Editing a helical minibinder against a cupin barrel protein

The target is Cupin 2 conserved barrel domain-containing protein.

Target sequence: MLIKKDKAKIVDKGAKKIRKYTSPGRKLEINHMILNGRTPEREGTFLCETKVHFMVFVIKGNGKMYVGDEIFEVSEGDCVDVPAGTKFAAEGYDFEYITAESPAWYSEQATIVDKDGNIVEK

Starting binder: LLDVENFDVDELEDALYDLELAVAGAAGVPDEFAQAYYFAEYLFDYFEDVAELFEENGDYDEEEYRAFRRLYRRFLRVWDANFSNYIPQ

This is the structural model for those sequences.
Amino acid sequence: MLIKKDKAKIVDKGAKKIRKYTSPGRKLEINHMILNGRTPEREGTFLCETKVHFMVFVIKGNGKMYVGDEIFEVSEGDCVDVPAGTKFAAEGYDFEYITAESPAWYSEQATIVDKDGNIVEK
Amino acid sequence: LLDVENFDVDELEDALYDLELAVAGAAGVPDEFAQAYYFAEYLFDYFEDVAELFEENGDYDEEEYRAFRRLYRRFLRVWDANFSNYIPQ
């Protein structure tokens, strides 16, 4: 099945803009991310996807990615693997990457944590 | 169908109840189960669209939000039990 660009769902949230391609059955999802700032925006906080494993492939620009306790400086062509339950943050300007997610993302599995892994208000 | 911008907890609960009945009635009936799946997939997208609106609106009614999230978790139990490994035709 073809998912055309104009049929993909757009999520625009301040620092980030996401174009989402959800496979039927929600077993796999591809996102095109454009980032101008930090995600999550609040310093000292991190996404923690409790059920979603994702990989990040950088397609444009440079950025910084916080993965677990590691900090990676990444650029075009680099790929980062983020298992479910691993805290994650990214920052950059004019920074674009693709995420591949399994299963497709949904809000009830997502948490926000501090640097020590404690859940903070979502 | 359901209206995202005019979200109503009672209408969503009714739709979820209809899905639960459809799943129970479709046991062993492939065509009916497939119809229940497409309804569940529609509801999954609806739940995410409404969740996004709650996130965008910092001035939401907390009681309504909690009711919405209880329905979403109830829906996810149905999804995980019946559809998470289902491959539609």

All structures and outcomes here are computed rather than measured, with effects on binding inferred from how the modelled interfaces score.

Step 1 makes four edits to the binder: glutamate 55 to alanine, arginine 69 to leucine, serine 84 to threonine and tyrosine 86 to glutamine. Glu55 and Arg69 form salt bridges with target Lys13 and Glu108, respectively, while the two loop residues graze target Lys27. The variant ranks far worse than the starting design, which remains the incumbent. Leu69 only brushes Glu108, and the other new residues make no steady contact. The lost charge pairs are the likeliest cause.

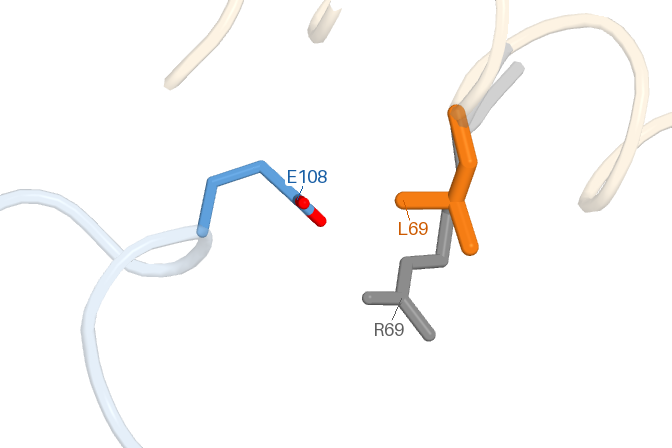
Arginine 69 to leucine beside target Glu108, with the old side chain gray, the new one orange and target residues blue. Here and below, any dashes link polar atoms that lie close in one sampled model; the discussion ignores those that don't recur across predictions.

Step 2 changes glutamate 41 to phenylalanine and alanine 51 to serine. Glu41 hydrogen-bonds to the backbone of target Gly25, and Ala51 lightly touches target Ser107. Predicted binding weakens. Ser51 stays peripheral, while Phe41 rests against target Pro24 and Arg26. Its ring cannot replace the hydrogen bond, which may explain the decline.

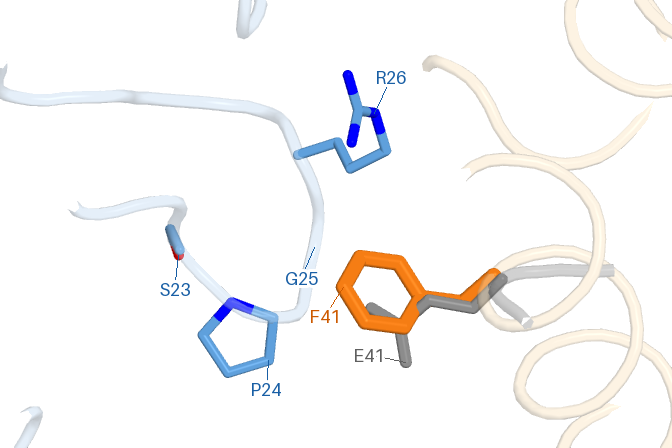
Glutamate 41 to phenylalanine, with target Pro24, Gly25 and Arg26.

Step 3 tries tyrosine 37 to arginine, phenylalanine 44 to tyrosine, glutamate 48 to methionine and tyrosine 72 to valine. On the target, Tyr37 hydrogen-bonds to the Gly25 backbone, Phe44 lies against Arg26 and Tyr106, Glu48 contacts Tyr106 and hydrogen-bonds to Ser107, and Tyr72 leans on Glu108. The result ranks far worse, with no reliable pose. Methionine is poorly suited to Glu48's polar role, but any of the edits could contribute.

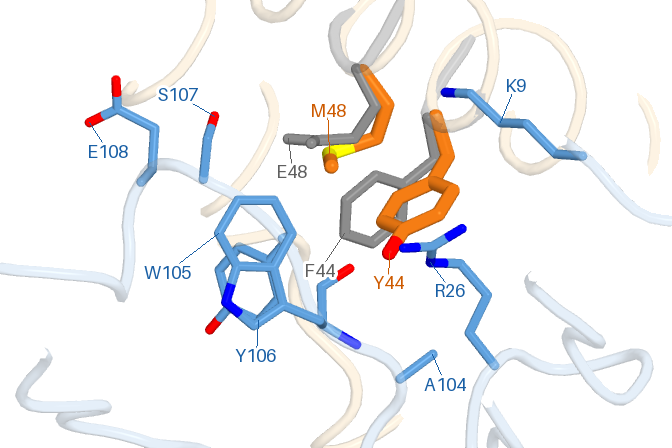
Glutamate 48 to methionine and phenylalanine 44 to tyrosine, laid onto the incumbent's pose near target Arg26, Tyr106 and Ser107.

Step 4 edits the second helix: phenylalanine 44 to glutamine, aspartate 45 to glutamine, glutamate 48 to asparagine and aspartate 49 to tyrosine. Phe44 and Glu48 share target Tyr106, while Asp45 and Asp49 pair with target Arg26 and Lys9. Binding is predicted to weaken sharply, and the placement becomes uncertain. Removing a ring and three acids probably spoils the fit to this partly basic surface.

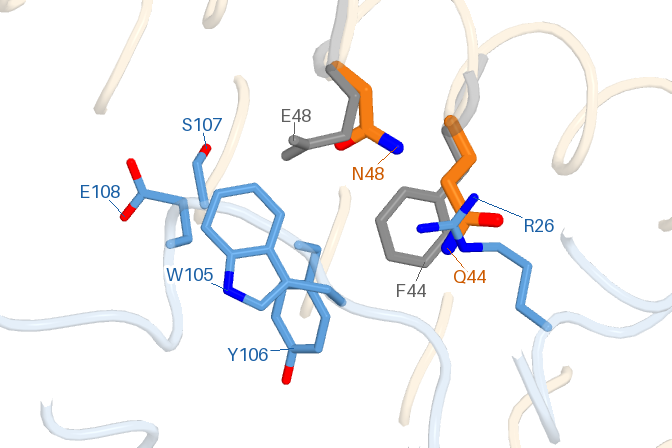
Glutamate 48 to asparagine and phenylalanine 44 to glutamine, overlaid on the incumbent's pose by target Arg26, Tyr106 and Ser107.

Step 5 combines tyrosine 37 to valine, glutamate 52 to phenylalanine, arginine 69 to lysine and tyrosine 86 to glutamate. The old residues meet target Gly25, Lys9 (through a salt bridge), Glu108 and Lys27, respectively. The ranking is essentially unchanged, so the incumbent stays. Val37 and Glu86 lose contact, but Phe52 settles against target Val11 and Lys13, and Lys69 preserves the salt bridge. Gains may offset losses, and either basic residue seems workable at 69.

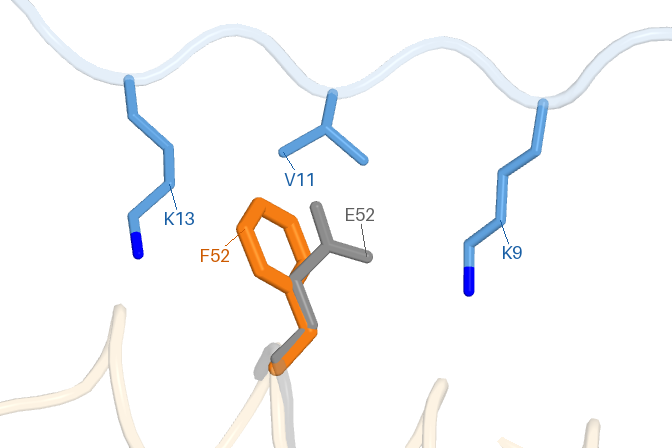
Glutamate 52 to phenylalanine, with target Lys9, Val11 and Lys13.

Step 6 brings glutamate 41 to tyrosine, phenylalanine 44 to tyrosine, aspartate 49 to asparagine and leucine 76 to glycine. The first three originals engage target Gly25, Arg26 with Tyr106, and Lys9; Leu76 sits against target Tyr106 and Glu108. This design ranks far worse and has no dependable pose. Glycine removes packing and tends to loosen helices, one plausible cause among several.

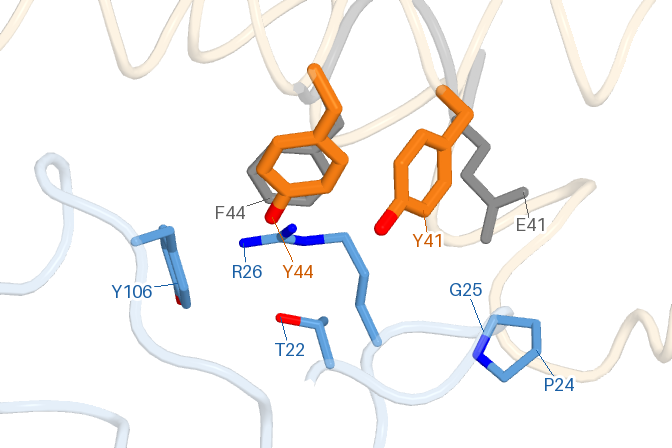
Phenylalanine 44 to tyrosine and glutamate 41 to tyrosine, near target Gly25, Arg26 and Tyr106.

Step 7 changes glutamate 52 to tyrosine and glutamate 56 to glutamine. Glu52 pairs with target Lys9, and Glu56 has no steady partner. The edits are predicted to strengthen binding, and both enter the new incumbent. Tyr52 covers target Val11 and hydrogen-bonds to the backbone of target Asp12, which Gln56 grazes. Tyrosine plausibly suits this strand by offering both a nonpolar face and a hydroxyl, though removing a charge near Asp12 may also help.

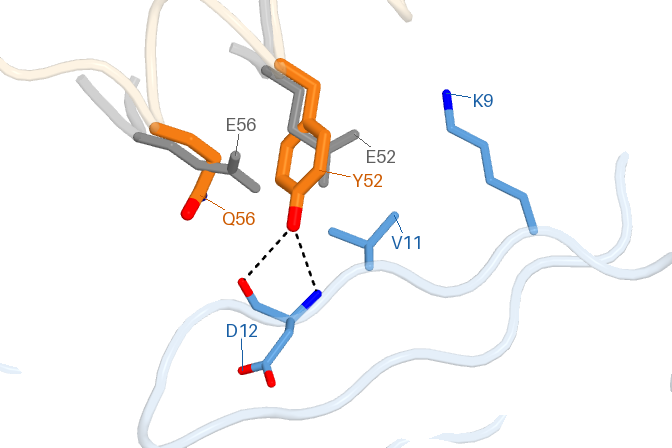
Glutamate 52 to tyrosine and glutamate 56 to glutamine, with target Lys9, Val11 and Asp12.

Step 8 pairs glutamate 55 to glutamine with arginine 69 to leucine, at the salt bridges to target Lys13 and Glu108. It ranks far worse than the incumbent. Both new residues merely skim their partners. Glutamine keeps glutamate's shape, so this echo of step 1 points to charge, without separating the two positions.

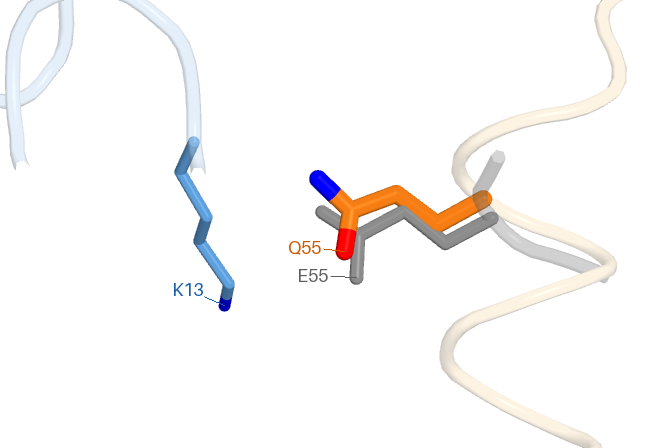
Glutamate 55 to glutamine beside target Lys13.

Step 9 tries phenylalanine 47 to leucine and serine 84 to alanine. Phe47 has no steady target contact, while Ser84 now hydrogen-bonds through its backbone to target Lys27. Predicted binding holds about level, and neither edit is kept. Leu47 makes no steady contact either, and Ala84 retains the bond, which needs no side-chain hydroxyl.

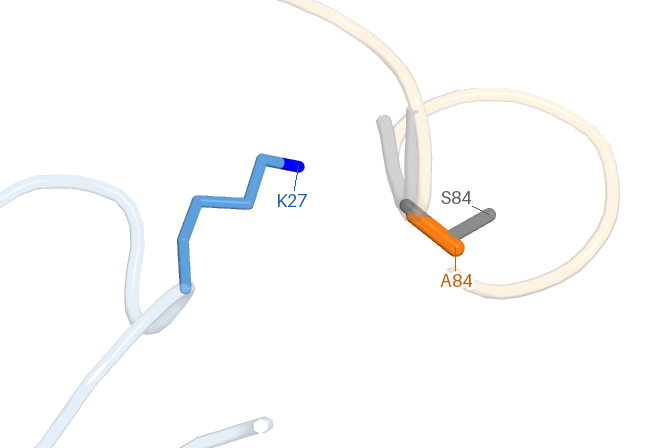
Serine 84 to alanine beside target Lys27.

Step 10 makes glutamate 41 to glutamine, tyrosine 52 to phenylalanine, tyrosine 72 to histidine and arginine 73 to lysine. Glu41 and Tyr52 bond to the target backbone at Gly25 and Asp12; Tyr72 rests on target Glu108, and Arg73 grazes it. The variant ranks worse. His72 and Lys73 contact Glu108, and Phe52 lies against target Val11 and Lys13, but both backbone bonds disappear. So do the links from binder Asp45 to target Arg26 and binder Ser84 to target Lys27. These scattered polar losses probably add up.

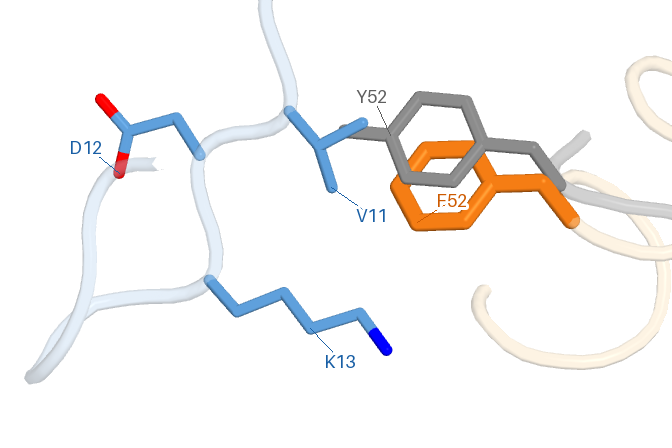
Tyrosine 52 to phenylalanine, with target Val11, Asp12 and Lys13.

Step 11 changes phenylalanine 44 to glutamate and glutamate 55 to aspartate. Phe44 sits against target Arg26 and Tyr106, and Glu55 pairs with target Lys13. Predicted binding drops steeply, leaving no trustworthy pose. An acid may be unable to replace the ring's packing, even beside an arginine, and aspartate may be too short for Lys13.

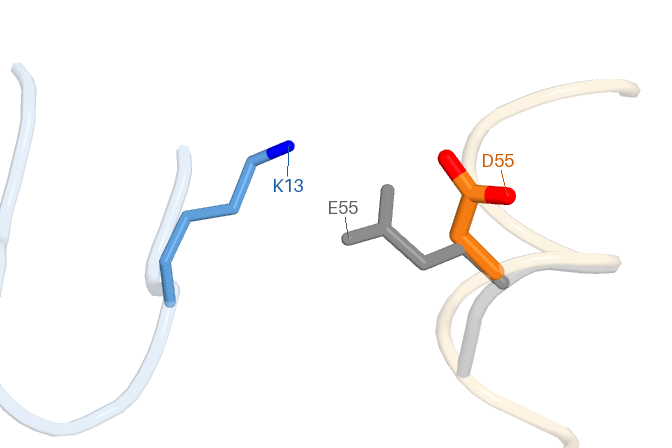
Glutamate 55 to aspartate, placed on the incumbent's pose beside target Lys13.

Step 12 combines tyrosine 17 to glutamate, tyrosine 37 to phenylalanine, leucine 53 to glutamate and serine 84 to alanine. Tyr17 and Leu53 have no steady target contact, while Tyr37 and Ser84 hydrogen-bond with target Gly25 and Lys27. This design ranks better, and all four edits carry forward. Phe37 lies against Gly25, Ala84 keeps its backbone bond, and the glutamates stay off the interface. Glycine leaves its backbone open to a flat ring, and added negative charge may suit the lysine-rich target, but the contacts do not single out a cause.

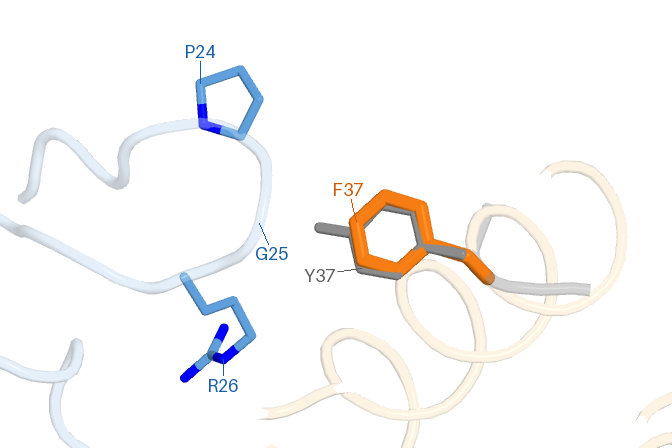
Tyrosine 37 to phenylalanine, with target Pro24, Gly25 and Arg26.

Step 13 tries glutamate 11 to alanine, phenylalanine 37 to tyrosine, glutamate 53 to tyrosine and tryptophan 79 to tyrosine. The glutamates lack steady target contacts; Phe37 rests on target Gly25, and Trp79 grazes Gly25 and Arg26. The edits are predicted to weaken binding. Tyr37 and Tyr79 only brush Gly25, and binder Glu41 trades its hydrogen bond for packing against Gly25 and Arg26. A poorer fit to this loop may be responsible, as may the lost negative charge.

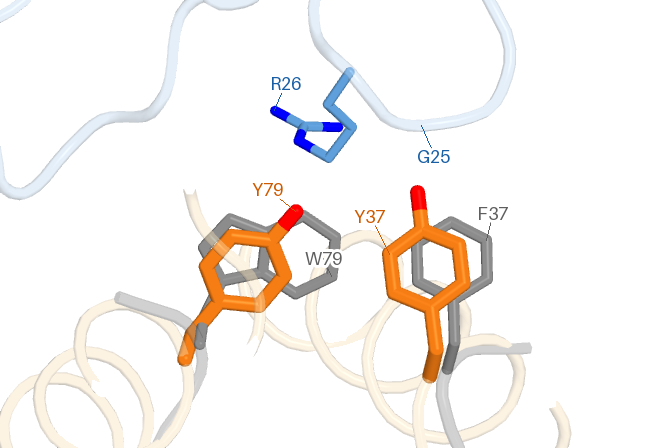
Phenylalanine 37 to tyrosine and tryptophan 79 to tyrosine, by target Gly25 and Arg26.

Step 14 makes valine 4 to proline, glutamate 32 to tyrosine, phenylalanine 44 to tyrosine and alanine 51 to leucine. Val4 and Glu32 have no steady target partners, Phe44 contacts target Arg26 and Tyr106, and Ala51 grazes target Ser107. The variant ranks far worse. Tyr44 and Leu51 keep those contacts, and binder Tyr72 gains hydrogen bonds to the target backbone at Ser107 and Glu108. However, binder Glu48 loses packing and a hydrogen bond with Ser107, and binder Glu55 packs less on target Lys13. The added bulk may shift the helix.

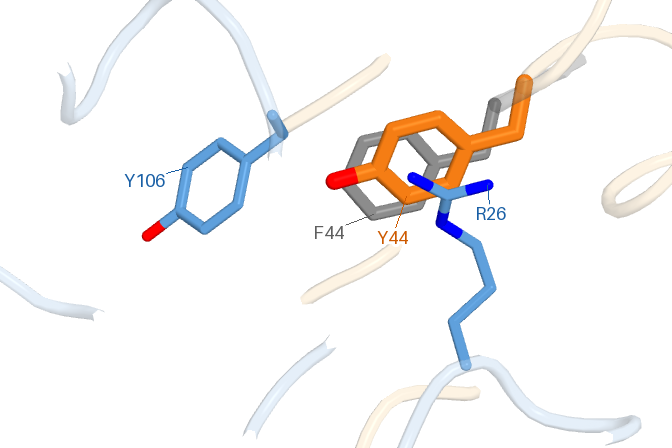
Phenylalanine 44 to tyrosine, with target Arg26 and Tyr106.

Step 15 changes arginine 69 to threonine and arginine 73 to phenylalanine. Both arginines form salt bridges with target Glu108 in the incumbent. A large loss of binding is predicted. Thr69 scarcely reaches Glu108, Phe73 merely lies against it, and binder Glu55 loses packing on target Lys13. With both edits at one target residue, this is the clearest suggestion that Glu108 needs a positive partner.

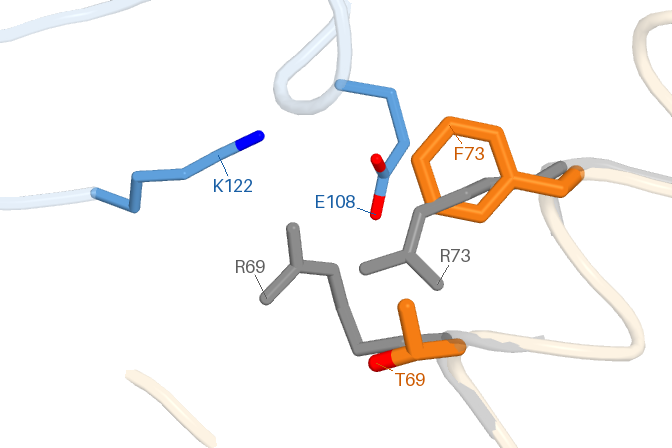
Arginine 69 to threonine and arginine 73 to phenylalanine, with target Glu108 and Lys122.

Step 16 brings aspartate 49 to proline, glutamate 55 to proline, tyrosine 72 to methionine and leucine 76 to phenylalanine. The acids pair with target Lys9 and Lys13, Tyr72 and Leu76 flank target Glu108, and Leu76 also meets target Tyr106. The design ranks far worse, with no convincing pose. The prolines remove charges and cannot donate helical backbone hydrogen bonds, so they probably distort the second helix.

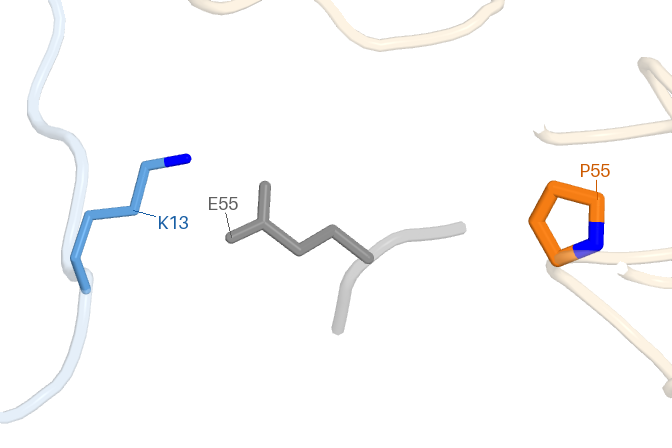
Glutamate 55 to proline, superimposed on the incumbent's pose near target Lys13.

Step 17 pairs phenylalanine 44 to arginine with glutamate 55 to tryptophan. The originals contact target Arg26 and Tyr106, and target Lys13, respectively. Predicted binding weakens greatly, and no pose is reliable. Arg44 would bring like charge near Arg26, while tryptophan cannot form the salt bridge; either could account for the result.

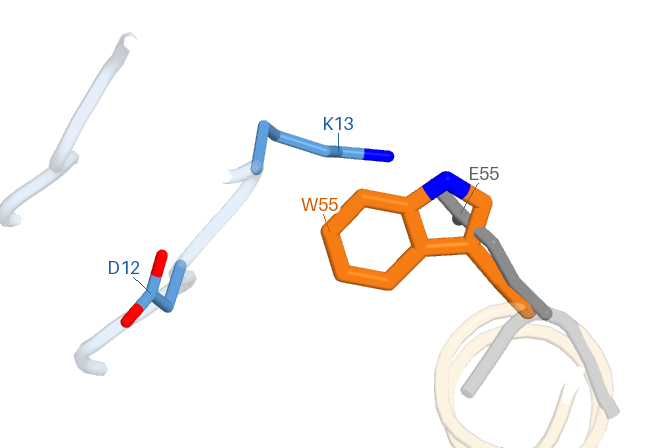
Glutamate 55 to tryptophan, laid onto the incumbent's pose by target Asp12 and Lys13.

Step 18 tries tyrosine 52 to asparagine and arginine 73 to tyrosine. Tyr52 covers target Val11 and bonds to the Asp12 backbone, while Arg73 pairs with target Glu108. The result ranks far worse. Asn52 only skims target Val11 and Lys13, and binder Glu55 loses packing on Lys13. Tyr73 hydrogen-bonds to Glu108 and binder Gln56 to the Asp12 backbone, but these bonds apparently cannot make up for the ring at 52 and the charge at 73.

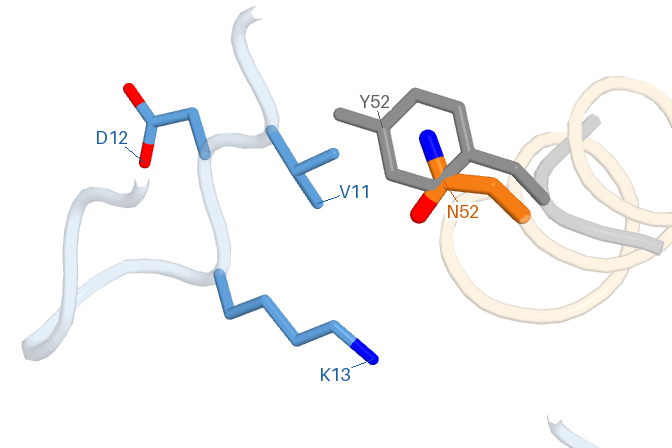
Tyrosine 52 to asparagine, with target Val11, Asp12 and Lys13.

Step 19 changes glutamine 56 to glutamate and alanine 84 to aspartate. Gln56 grazes target Asp12, and Ala84 bonds through its backbone to target Lys27. The variant ranks worse. Asp84 keeps that bond and binder Phe83 adds another, while Glu56 brushes target Lys13 and binder Glu55 loses packing there. An acid near Asp12 may be unfavorable, consistent with step 7, though neither step isolates it.

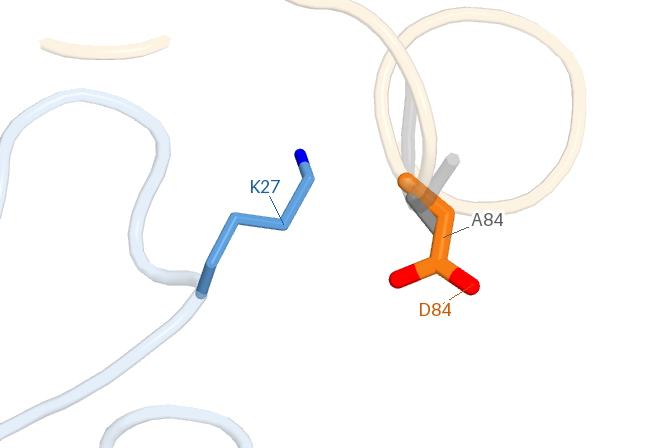
Alanine 84 to aspartate beside target Lys27.

The best design overall comes from step 12 and ranks far better than the start, with a confidently predicted interface. It carries Glu17, Phe37, Tyr52, Glu53, Gln56 and Ala84.

Final binder: LLDVENFDVDELEDALEDLELAVAGAAGVPDEFAQAFYFAEYLFDYFEDVAYEFEQNGDYDEEEYRAFRRLYRRFLRVWDANFANYIPQ

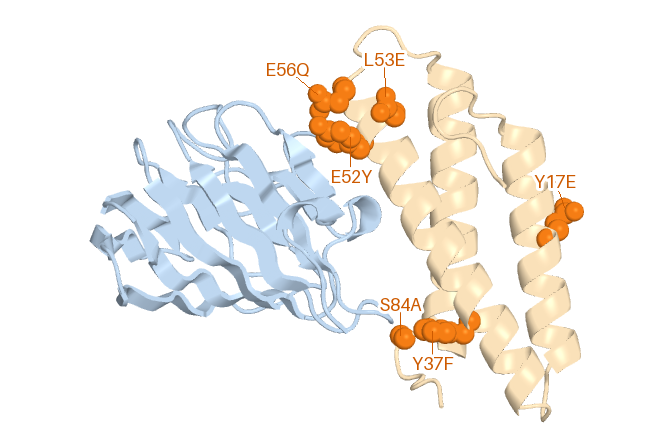
The whole final complex, with the target pale blue, the binder pale orange and side chains that differ from the start as orange spheres.

The predictions favor a binder that surrounds a nonpolar center with matched charges. Binder Phe44 and Leu76 supply that center at target Tyr106, with Glu48 hydrogen-bonding to target Ser107. Acids at binder positions 45, 49 and 55 meet target Arg26, Lys9 and Lys13. Target Glu108 calls for positive partners at binder positions 69 and 73, with Tyr72 alongside; lysine appears tolerable at 69.

At the edges, the models prefer binder Tyr52 against target Val11 and Asp12, neutral Gln56 nearby, and Phe37 and Glu41 at target Gly25. Binder residues 84 and 86 hold target Lys27 through their backbones, so alanine suffices at 84. The predictions argue against replacing Phe44, even with tyrosine, altering Glu48 or Glu55, removing the charges facing Glu108, and putting proline or glycine into the contact helices. Because every step combines edits, these preferences are firmer as a pattern than at any single position.